Mutational analysis of a minibinder against archaeal ribosomal protein uS8

The surface covered by the binder on archaeal uS8, a protein of the small ribosomal subunit, comprised a hydrophobic patch of β-strand bordered by two helices and several loops. The binder was a three-helix miniprotein of 63 residues.

Target sequence: MPATNILANLFVTLYNTEARRRGDCQVYPTSKLGVEVLGTLKKAGYIGEFEHVEDSRGGKFSVHLLAKITKCGAISPRFKVKKGEYTFWEQQYLPSYDRGMLVVTTNQGVMSHHEAAERGIGGFLIGYVY

Starting binder sequence: GDDDAAELLFELVLLLFELDDGKVSRREFRRRVRERWDEYRSAADDDDDLAWLRRVQRRVAAQ

Structure prediction before any mutation:
């Protein structure tokens, strides 16, 4: 599965599972990008623990949900964001200045836009959650 | 325009993830990077882009 499909599937699966009020979520396939995105969501408190589970199809993520996600999604196309542009992109995807986060892939790893802004670096917007 | 340059650089970022996932061999990664290197350099605009290029160069050179 191409990396762009991996992101779309990850976010859609998280969103649909939360909307159905289920406590756990299975995400296919596993990927390094997926690990980094889930790690970023966990660090921000949007999901609980997640783990790689081996199966006959190359593995899956098992993700514990906390009922903290109102909405999430992949961002397409992947907009480049420069270090000073995060406020503009907050306004495009997030419901208010103090709620939610953008997920950014940077040359220093995948992280929240808050952390990227603090580090003074840009990257590519790949998703949002609130 | 800037959109074309950003799209080209994001393709390079995705290639790095494919390498990490083992979906492309190191030899194929080097070949694909070298084929379009002039385009990637021309697309680079700021320090963040240059950092991506340096990261790719390190992966091309890695044993």

All structures and binding outcomes described here were computed, and none was measured. Each variant was made from, and compared with, the parent sequence, meaning the best design up to that point. Mutations always refer to the binder.

The first variant was Asp21Pro + Asp48Phe. Asp21, in helix 1, had touched target Ser31 and hydrogen-bonded to the Lys32 backbone, while Asp48, in helix 3, had met target Ile121 and bonded to the Gly122 backbone. The result was a large predicted loss. The binder could not be placed reliably, leaving no contacts to interpret, although proline may have distorted the helix.

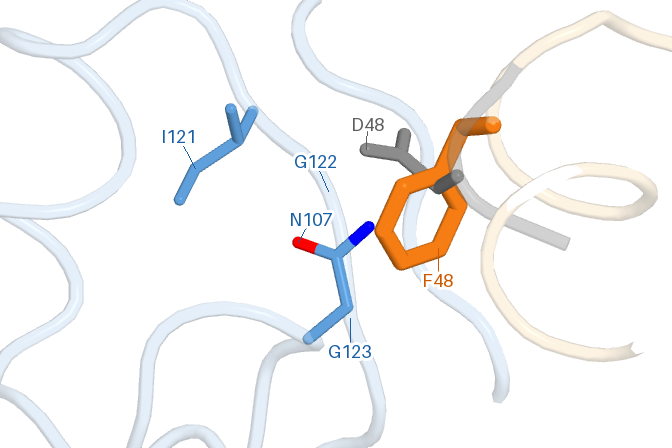
Asp48Phe, with the old side chain in gray, the new one in orange, and target Asn107, Ile121, Gly122 and Gly123 in blue. In every panel, a dashed line is a polar contact in that particular model; some don't hold up in repeat predictions, and the text doesn't count them.

Asp46Tyr + Trp52Tyr replaced a loop aspartate paired with target Lys80 and a helix 3 tryptophan lying against target Thr106 and Asn107. This variant scored below the parent sequence. Tyr52 hydrogen-bonded to the target backbone from Thr105 to Asn107, while Tyr46 lay against target Lys82, which lost its salt bridge to binder Asp45. The lost charge pairs probably outweighed the new bonds.

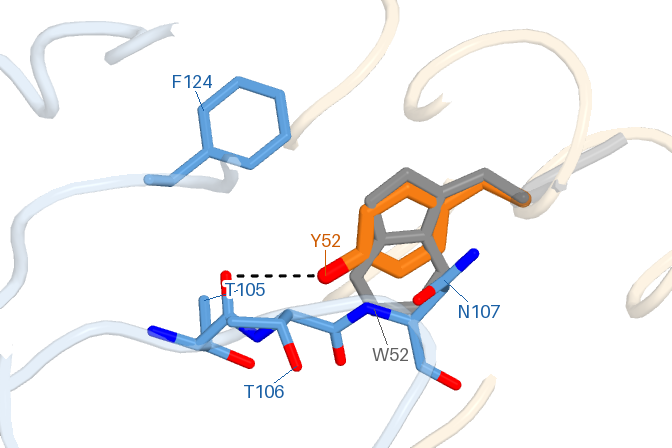
Trp52Tyr beside target Thr105, Thr106, Asn107 and Phe124.

Val13Tyr + Asp45Thr altered a helix 1 contact with target Phe124 and the loop's salt bridge to target Lys82. It was predicted to diminish binding greatly. Tyr13 extended to target Thr105 and Thr106, and Thr45 hydrogen-bonded to target Lys80. Crowding by the larger ring or removal of the charge could have been responsible.

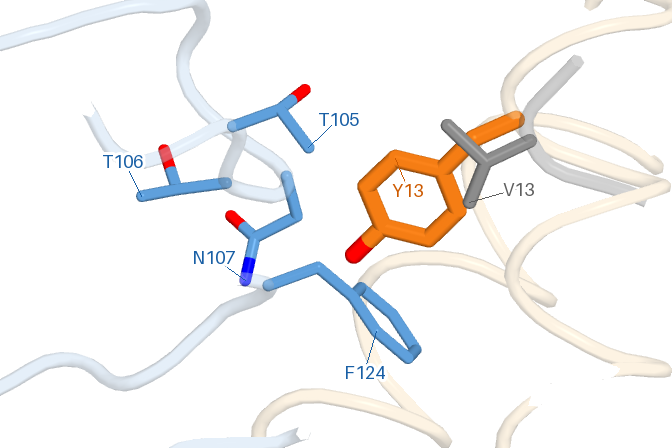
Val13Tyr with target Thr105, Thr106, Asn107 and Phe124.

In Lys23Glu + Asp45Tyr, the original loop lysine had only grazed target Met1 and Ile6, whereas Asp45 had paired with target Lys82. By the model, the variant was far less likely to bind. Glu23 remained peripheral, and Tyr45 touched Lys82 but could not balance its charge, again suggesting a role for an acid at position 45.

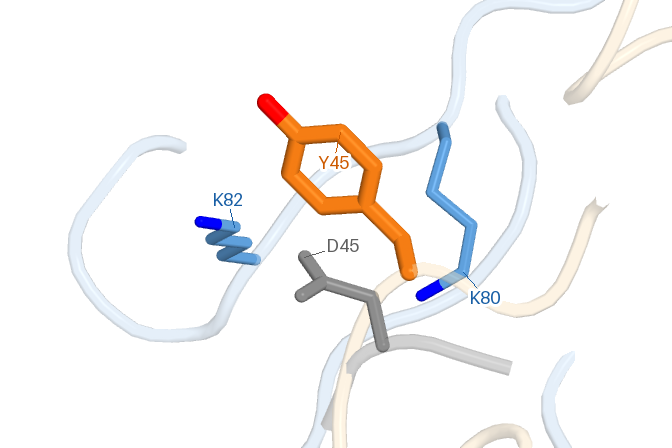
Asp45Tyr near target Lys80 and Lys82.

Asp46Gly + Asp49Ala substituted two residues that both formed salt bridges with target Lys80. It scored far below the parent sequence. No dependable binding arrangement emerged, plausibly because neither small, neutral residue could hold the lysine.

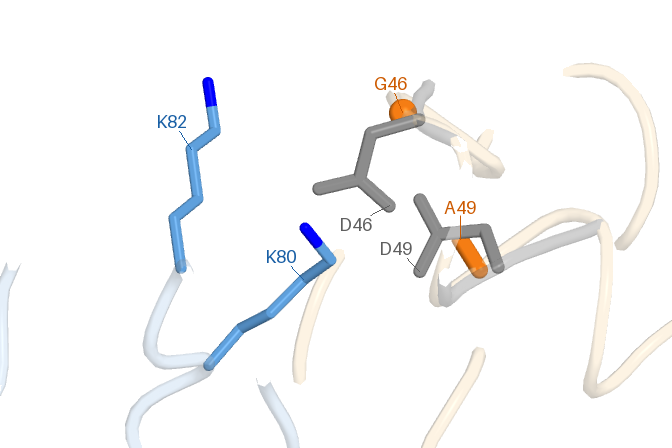
Asp46Gly and Asp49Ala with target Lys80 and Lys82.

Asp46His + Asp48Tyr changed one partner of target Lys80 and the residue lying against target Ile121 and Gly122. The pair was predicted to destabilize the complex severely. His46 touched target Lys82, binder Asp45 lost its salt bridge, and Tyr48 bonded to the backbone of target Val81 instead of Gly122. Added contacts along helix 1 apparently could not compensate for the lost acids.

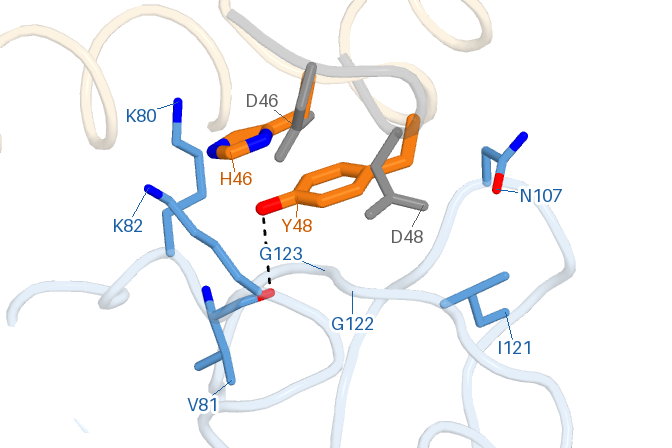
Asp48Tyr and Asp46His among target Lys80, Val81, Lys82, Gly122 and Gly123.

Asp21Asn + Asp48Ile replaced the aspartates bonded to the backbone of target Lys32 and Gly122. A large predicted loss followed, and the binder's position became uncertain. Carboxylates are good acceptors for backbone amides, so either aspartate may have anchored an edge of the interface.

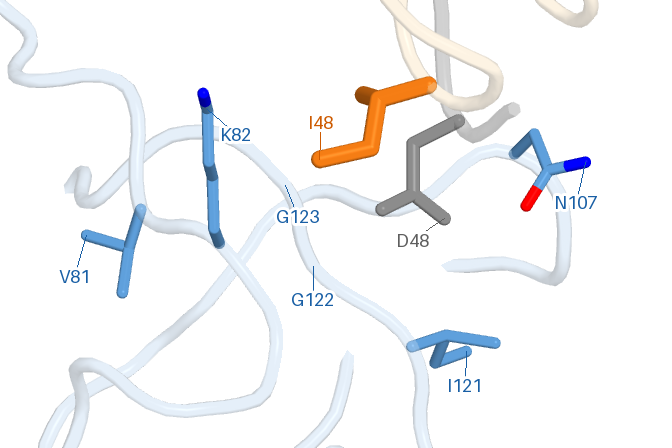
Asp48Ile near target Val81, Lys82, Asn107, Ile121 and Gly122.

Phe17Tyr + Lys23Arg modified a helix 1 ring resting against target Lys32 and Leu33, together with the lysine near target Met1 and Ile6. The variant was predicted to boost binding and became the parent sequence. Tyr17 kept the ring's contacts and hydrogen-bonded to target Glu36, Arg23 bonded to the backbone of target Thr30, and binder Asp20 gained a salt bridge to Lys32. Adding polar bonds without sacrificing packing probably helped, although neither mutation was tested alone.

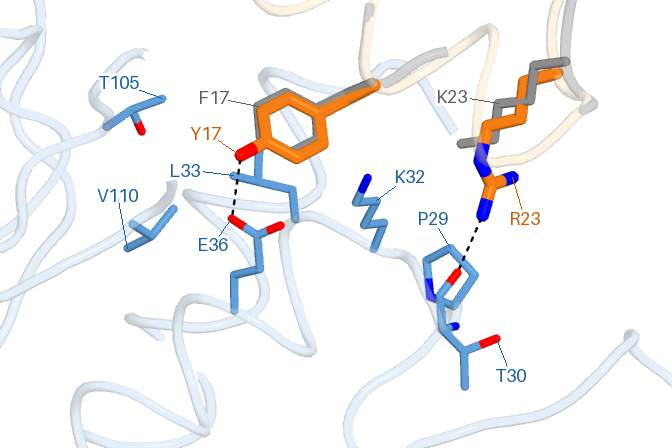
Phe17Tyr and Lys23Arg with target Thr30, Lys32, Leu33 and Glu36.

Asp4Ala + Trp52Phe combined a position lacking any persistent contact with the tryptophan that now covered target Thr105 to Asn107. Predicted binding was essentially unchanged. Ala4 stayed clear of the target and Phe52 only brushed Asn107, suggesting that the tryptophan's broad contact was dispensable.

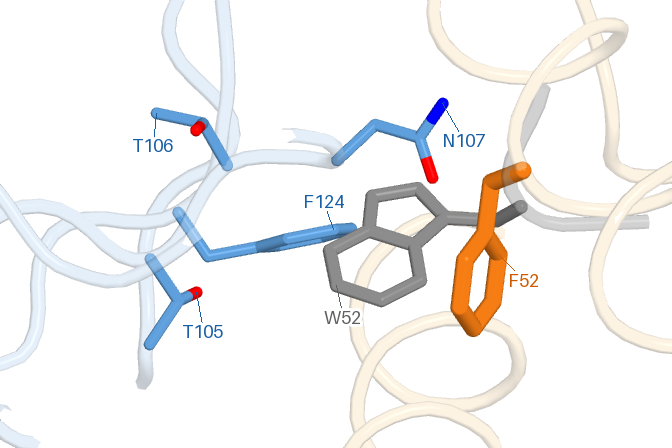
Trp52Phe beside target Thr105, Thr106, Asn107 and Phe124.

Asp46Trp + Trp52Tyr exchanged the same tryptophan and an aspartate paired with target Lys80. The outcome was a predicted loss. Trp46 spread across target Lys80, Val81 and Lys82, and Tyr52 bonded to the target backbone, but binder Asp45 again lost its bridge to Lys82. Aromatic surface seemed a poor substitute for charge, though a cost from Tyr52 could not be excluded.

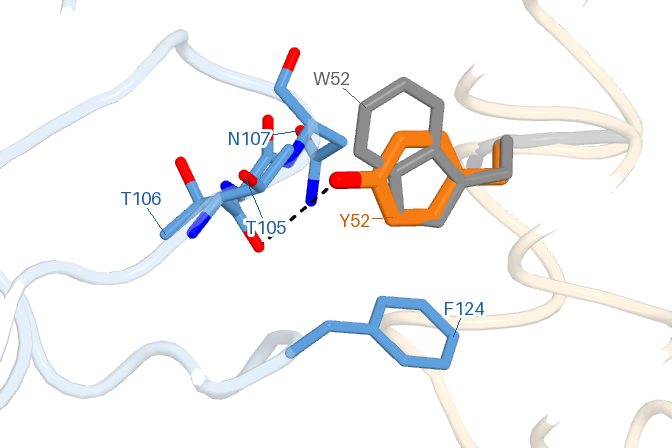
Trp52Tyr with target Thr105, Thr106, Asn107 and Phe124.

In Glu7Trp + Trp52Thr, the helix 1 glutamate had made slight contact with target Pro77 and Arg78, and Trp52 had covered target Thr105 to Asn107. The variant scored about level with the parent sequence, which was retained. Trp7 settled against Pro77 and Arg78, and Thr52 hydrogen-bonded to Asn107, while binder Leu9 left target Phe124. These changes may have offset one another.

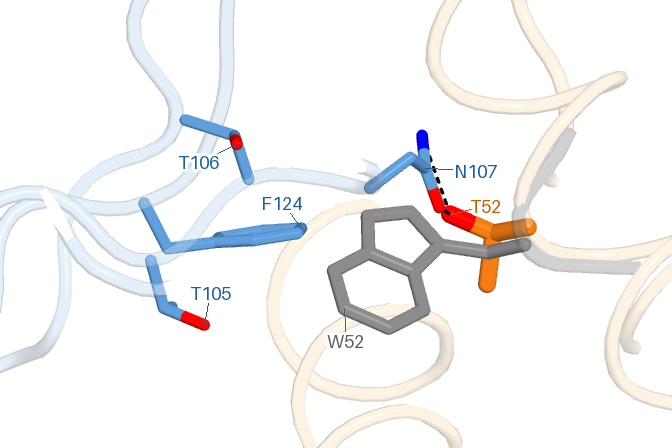
Trp52Thr near target Thr105, Thr106, Asn107 and Phe124.

Trp52Phe + Arg55Gln changed two helix 3 neighbors of target Asn107, the arginine having bonded to its backbone. There was no clear predicted gain or loss. Phe52 made little contact and Gln55 preserved the backbone bond, which apparently did not require a positive charge.

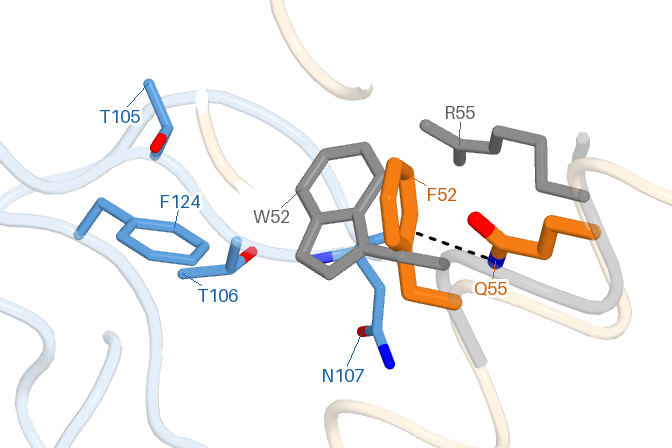
Trp52Phe and Arg55Gln with target Thr105, Thr106, Asn107 and Phe124.

Asp45Glu + Arg55Gln altered that arginine and the loop aspartate, which in this parent sequence bridged both target Lys80 and Lys82. By the model, the variant was about as likely to bind. Glu45 kept both salt bridges and Gln55 the backbone bond. Set beside the threonine and tyrosine variants, this suggested that charge mattered more than length at position 45.

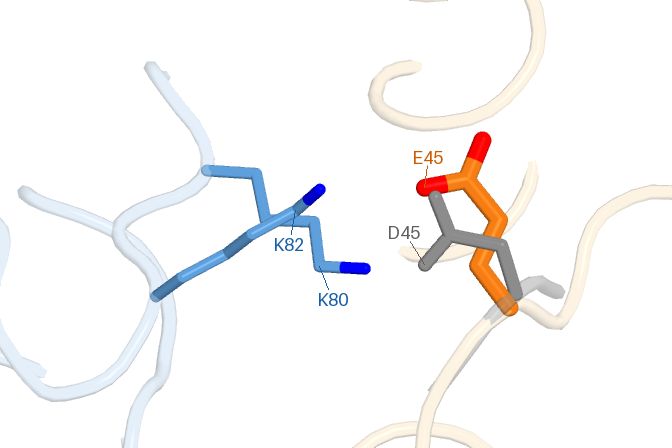
Asp45Glu with target Lys80 and Lys82.

Ala6Leu + Tyr17Asn replaced a helix 1 alanine at the fringe of target Arg78, Lys80 and Phe124, and the tyrosine engaging target Lys32, Leu33 and Glu36. It scored far below the parent sequence. Leu6 reached Lys80, but Asn17 retained only a trace of contact with Leu33. Loss of the ring and its hydrogen bond was a likely cause, although leucine may also have intruded beside the lysine.

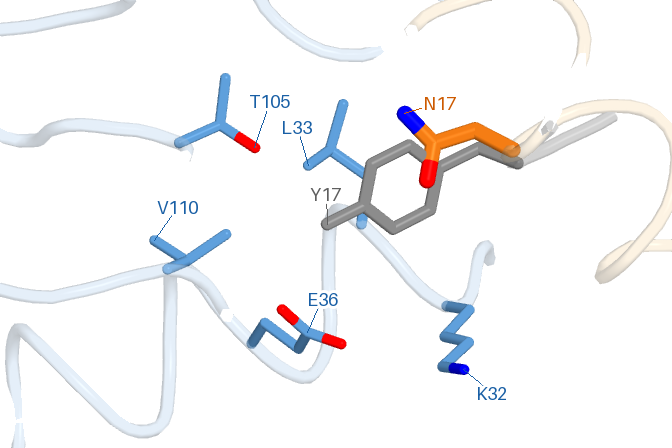
Tyr17Asn near target Lys32, Leu33 and Glu36.

Asp3Gln + Glu18Asp affected both ends of helix 1, where Asp3 had no lasting partner and Glu18 touched target Ala3. The variant gave a predicted gain and was carried forward as the parent sequence. Gln3 lay against target Pro77 and Phe79 and hydrogen-bonded to the Arg78 backbone. Asp18 largely withdrew from Ala3, and binder Arg23 lost its bond to target Thr30. The longer reach of glutamine offered a plausible explanation, but the two mutations were not separated.

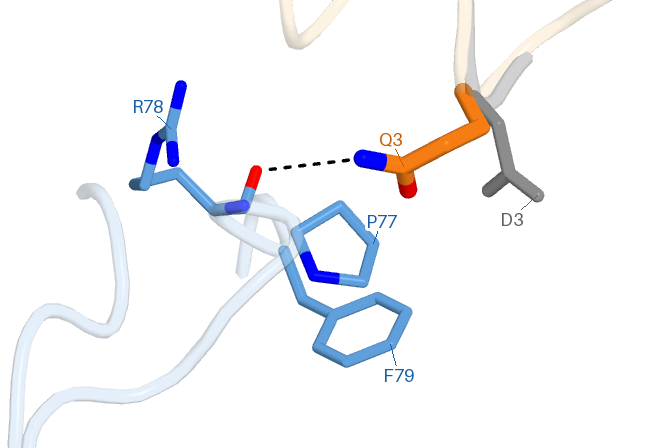
Asp3Gln beside target Pro77, Arg78 and Phe79.

Glu39Arg + Trp52Phe reversed a helix 2 charge outside the interface and replaced the tryptophan over target Thr105 to Asn107. The prediction hardly moved. Arg39 found no stable partner and Phe52 skimmed Asn107, consistent with little dependence on either original side chain.

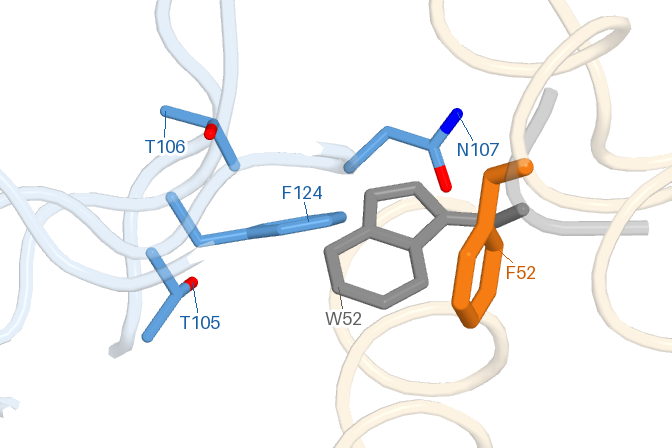
Trp52Phe near target Thr105, Thr106, Asn107 and Phe124.

Leu14Met + Trp52Phe paired the same ring substitution with a change to a helix 1 leucine touching target Ala3. It scored on a par with the parent sequence. Met14 additionally reached target Leu33, while Phe52 again made little contact. Position 14 appeared to accommodate either hydrophobic side chain.

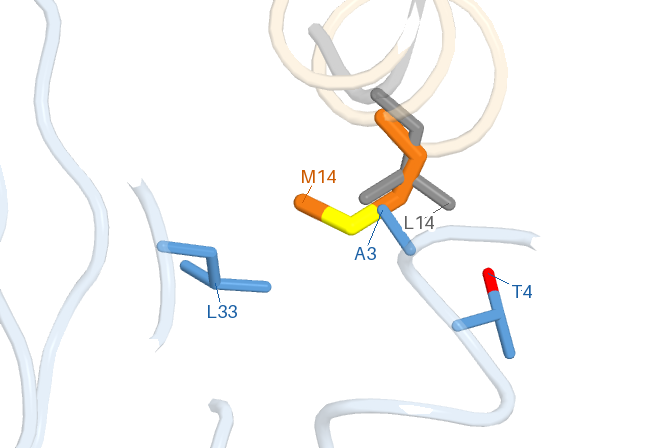
Leu14Met with target Ala3, Thr4 and Leu33.

Asp2Glu + Trp52Phe lengthened an acid with no regular target contact and again replaced the tryptophan beside target Asn107. The predicted effect was neutral. Glu2 remained unengaged, and binder Ala51 lost contact with Asn107, as in every Phe52 variant, implying that this contact contributed little.

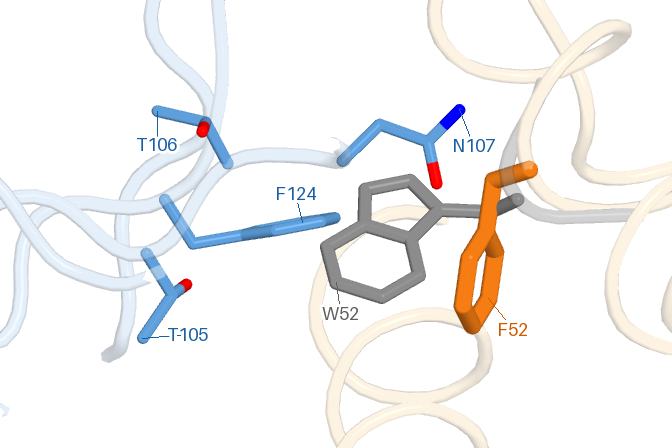
Trp52Phe with target Thr105, Thr106, Asn107 and Phe124.

Phe10Val + Asp49His changed the helix 1 ring seated against target Arg78, Phe124 and Ile126, and a helix 3 partner of target Lys80. It was predicted to diminish binding sharply. Val10 no longer reached Ile126, and His49 touched Lys80 and Phe124 without forming a salt bridge. Poorer filling of the hydrophobic patch, loss of charge, or both could account for the result.

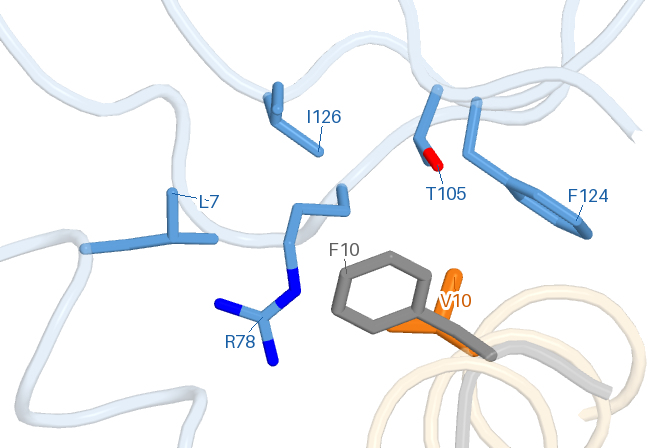
Phe10Val among target Leu7, Arg78, Thr105, Phe124 and Ile126.

The best design overall carried Asp3Gln + Phe17Tyr + Glu18Asp + Lys23Arg. It scored far above the starting sequence, and its interface was predicted with confidence.

Final binder sequence: GDQDAAELLFELVLLLYDLDDGRVSRREFRRRVRERWDEYRSAADDDDDLAWLRRVQRRVAAQ

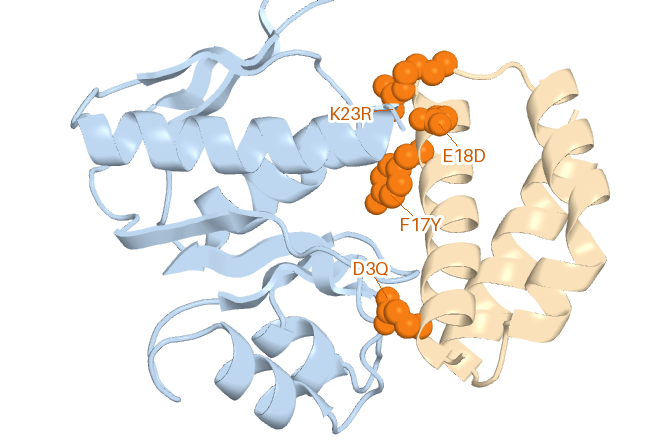
The final complex, with the target in pale blue, the binder in pale orange, and side chains that differ from the start as orange spheres.

Taken together, the predictions favored a binder with a hydrophobic helix face, polar bonds at its ends and an adjacent acidic cluster, although paired mutations left individual roles a matter of inference. On helix 1, Leu9, an aromatic Phe10 and a compact Val13 covered target Phe124, and position 14 accepted leucine or methionine. Tyr17 supplied both a ring for target Lys32 and Leu33 and a hydroxyl for Glu36, while Gln3 reached the loop around target Arg78. Binder Asp20 and Asp21 engaged target Lys32, and Asp48 the backbone of target Gly122.

The most consistent preference was for acids at binder positions 45, 46 and 49, facing target Lys80 and Lys82, with glutamate also accepted at 45. Positions 52 and 55 were more permissive, tolerating phenylalanine or threonine and glutamine, respectively. The predictions argued against trading the clustered acids for neutral or aromatic side chains, even when these made new contacts, and likewise against replacing Asp21 and Asp48, shrinking the rings at 10 and 17, or placing a bulky ring at 13.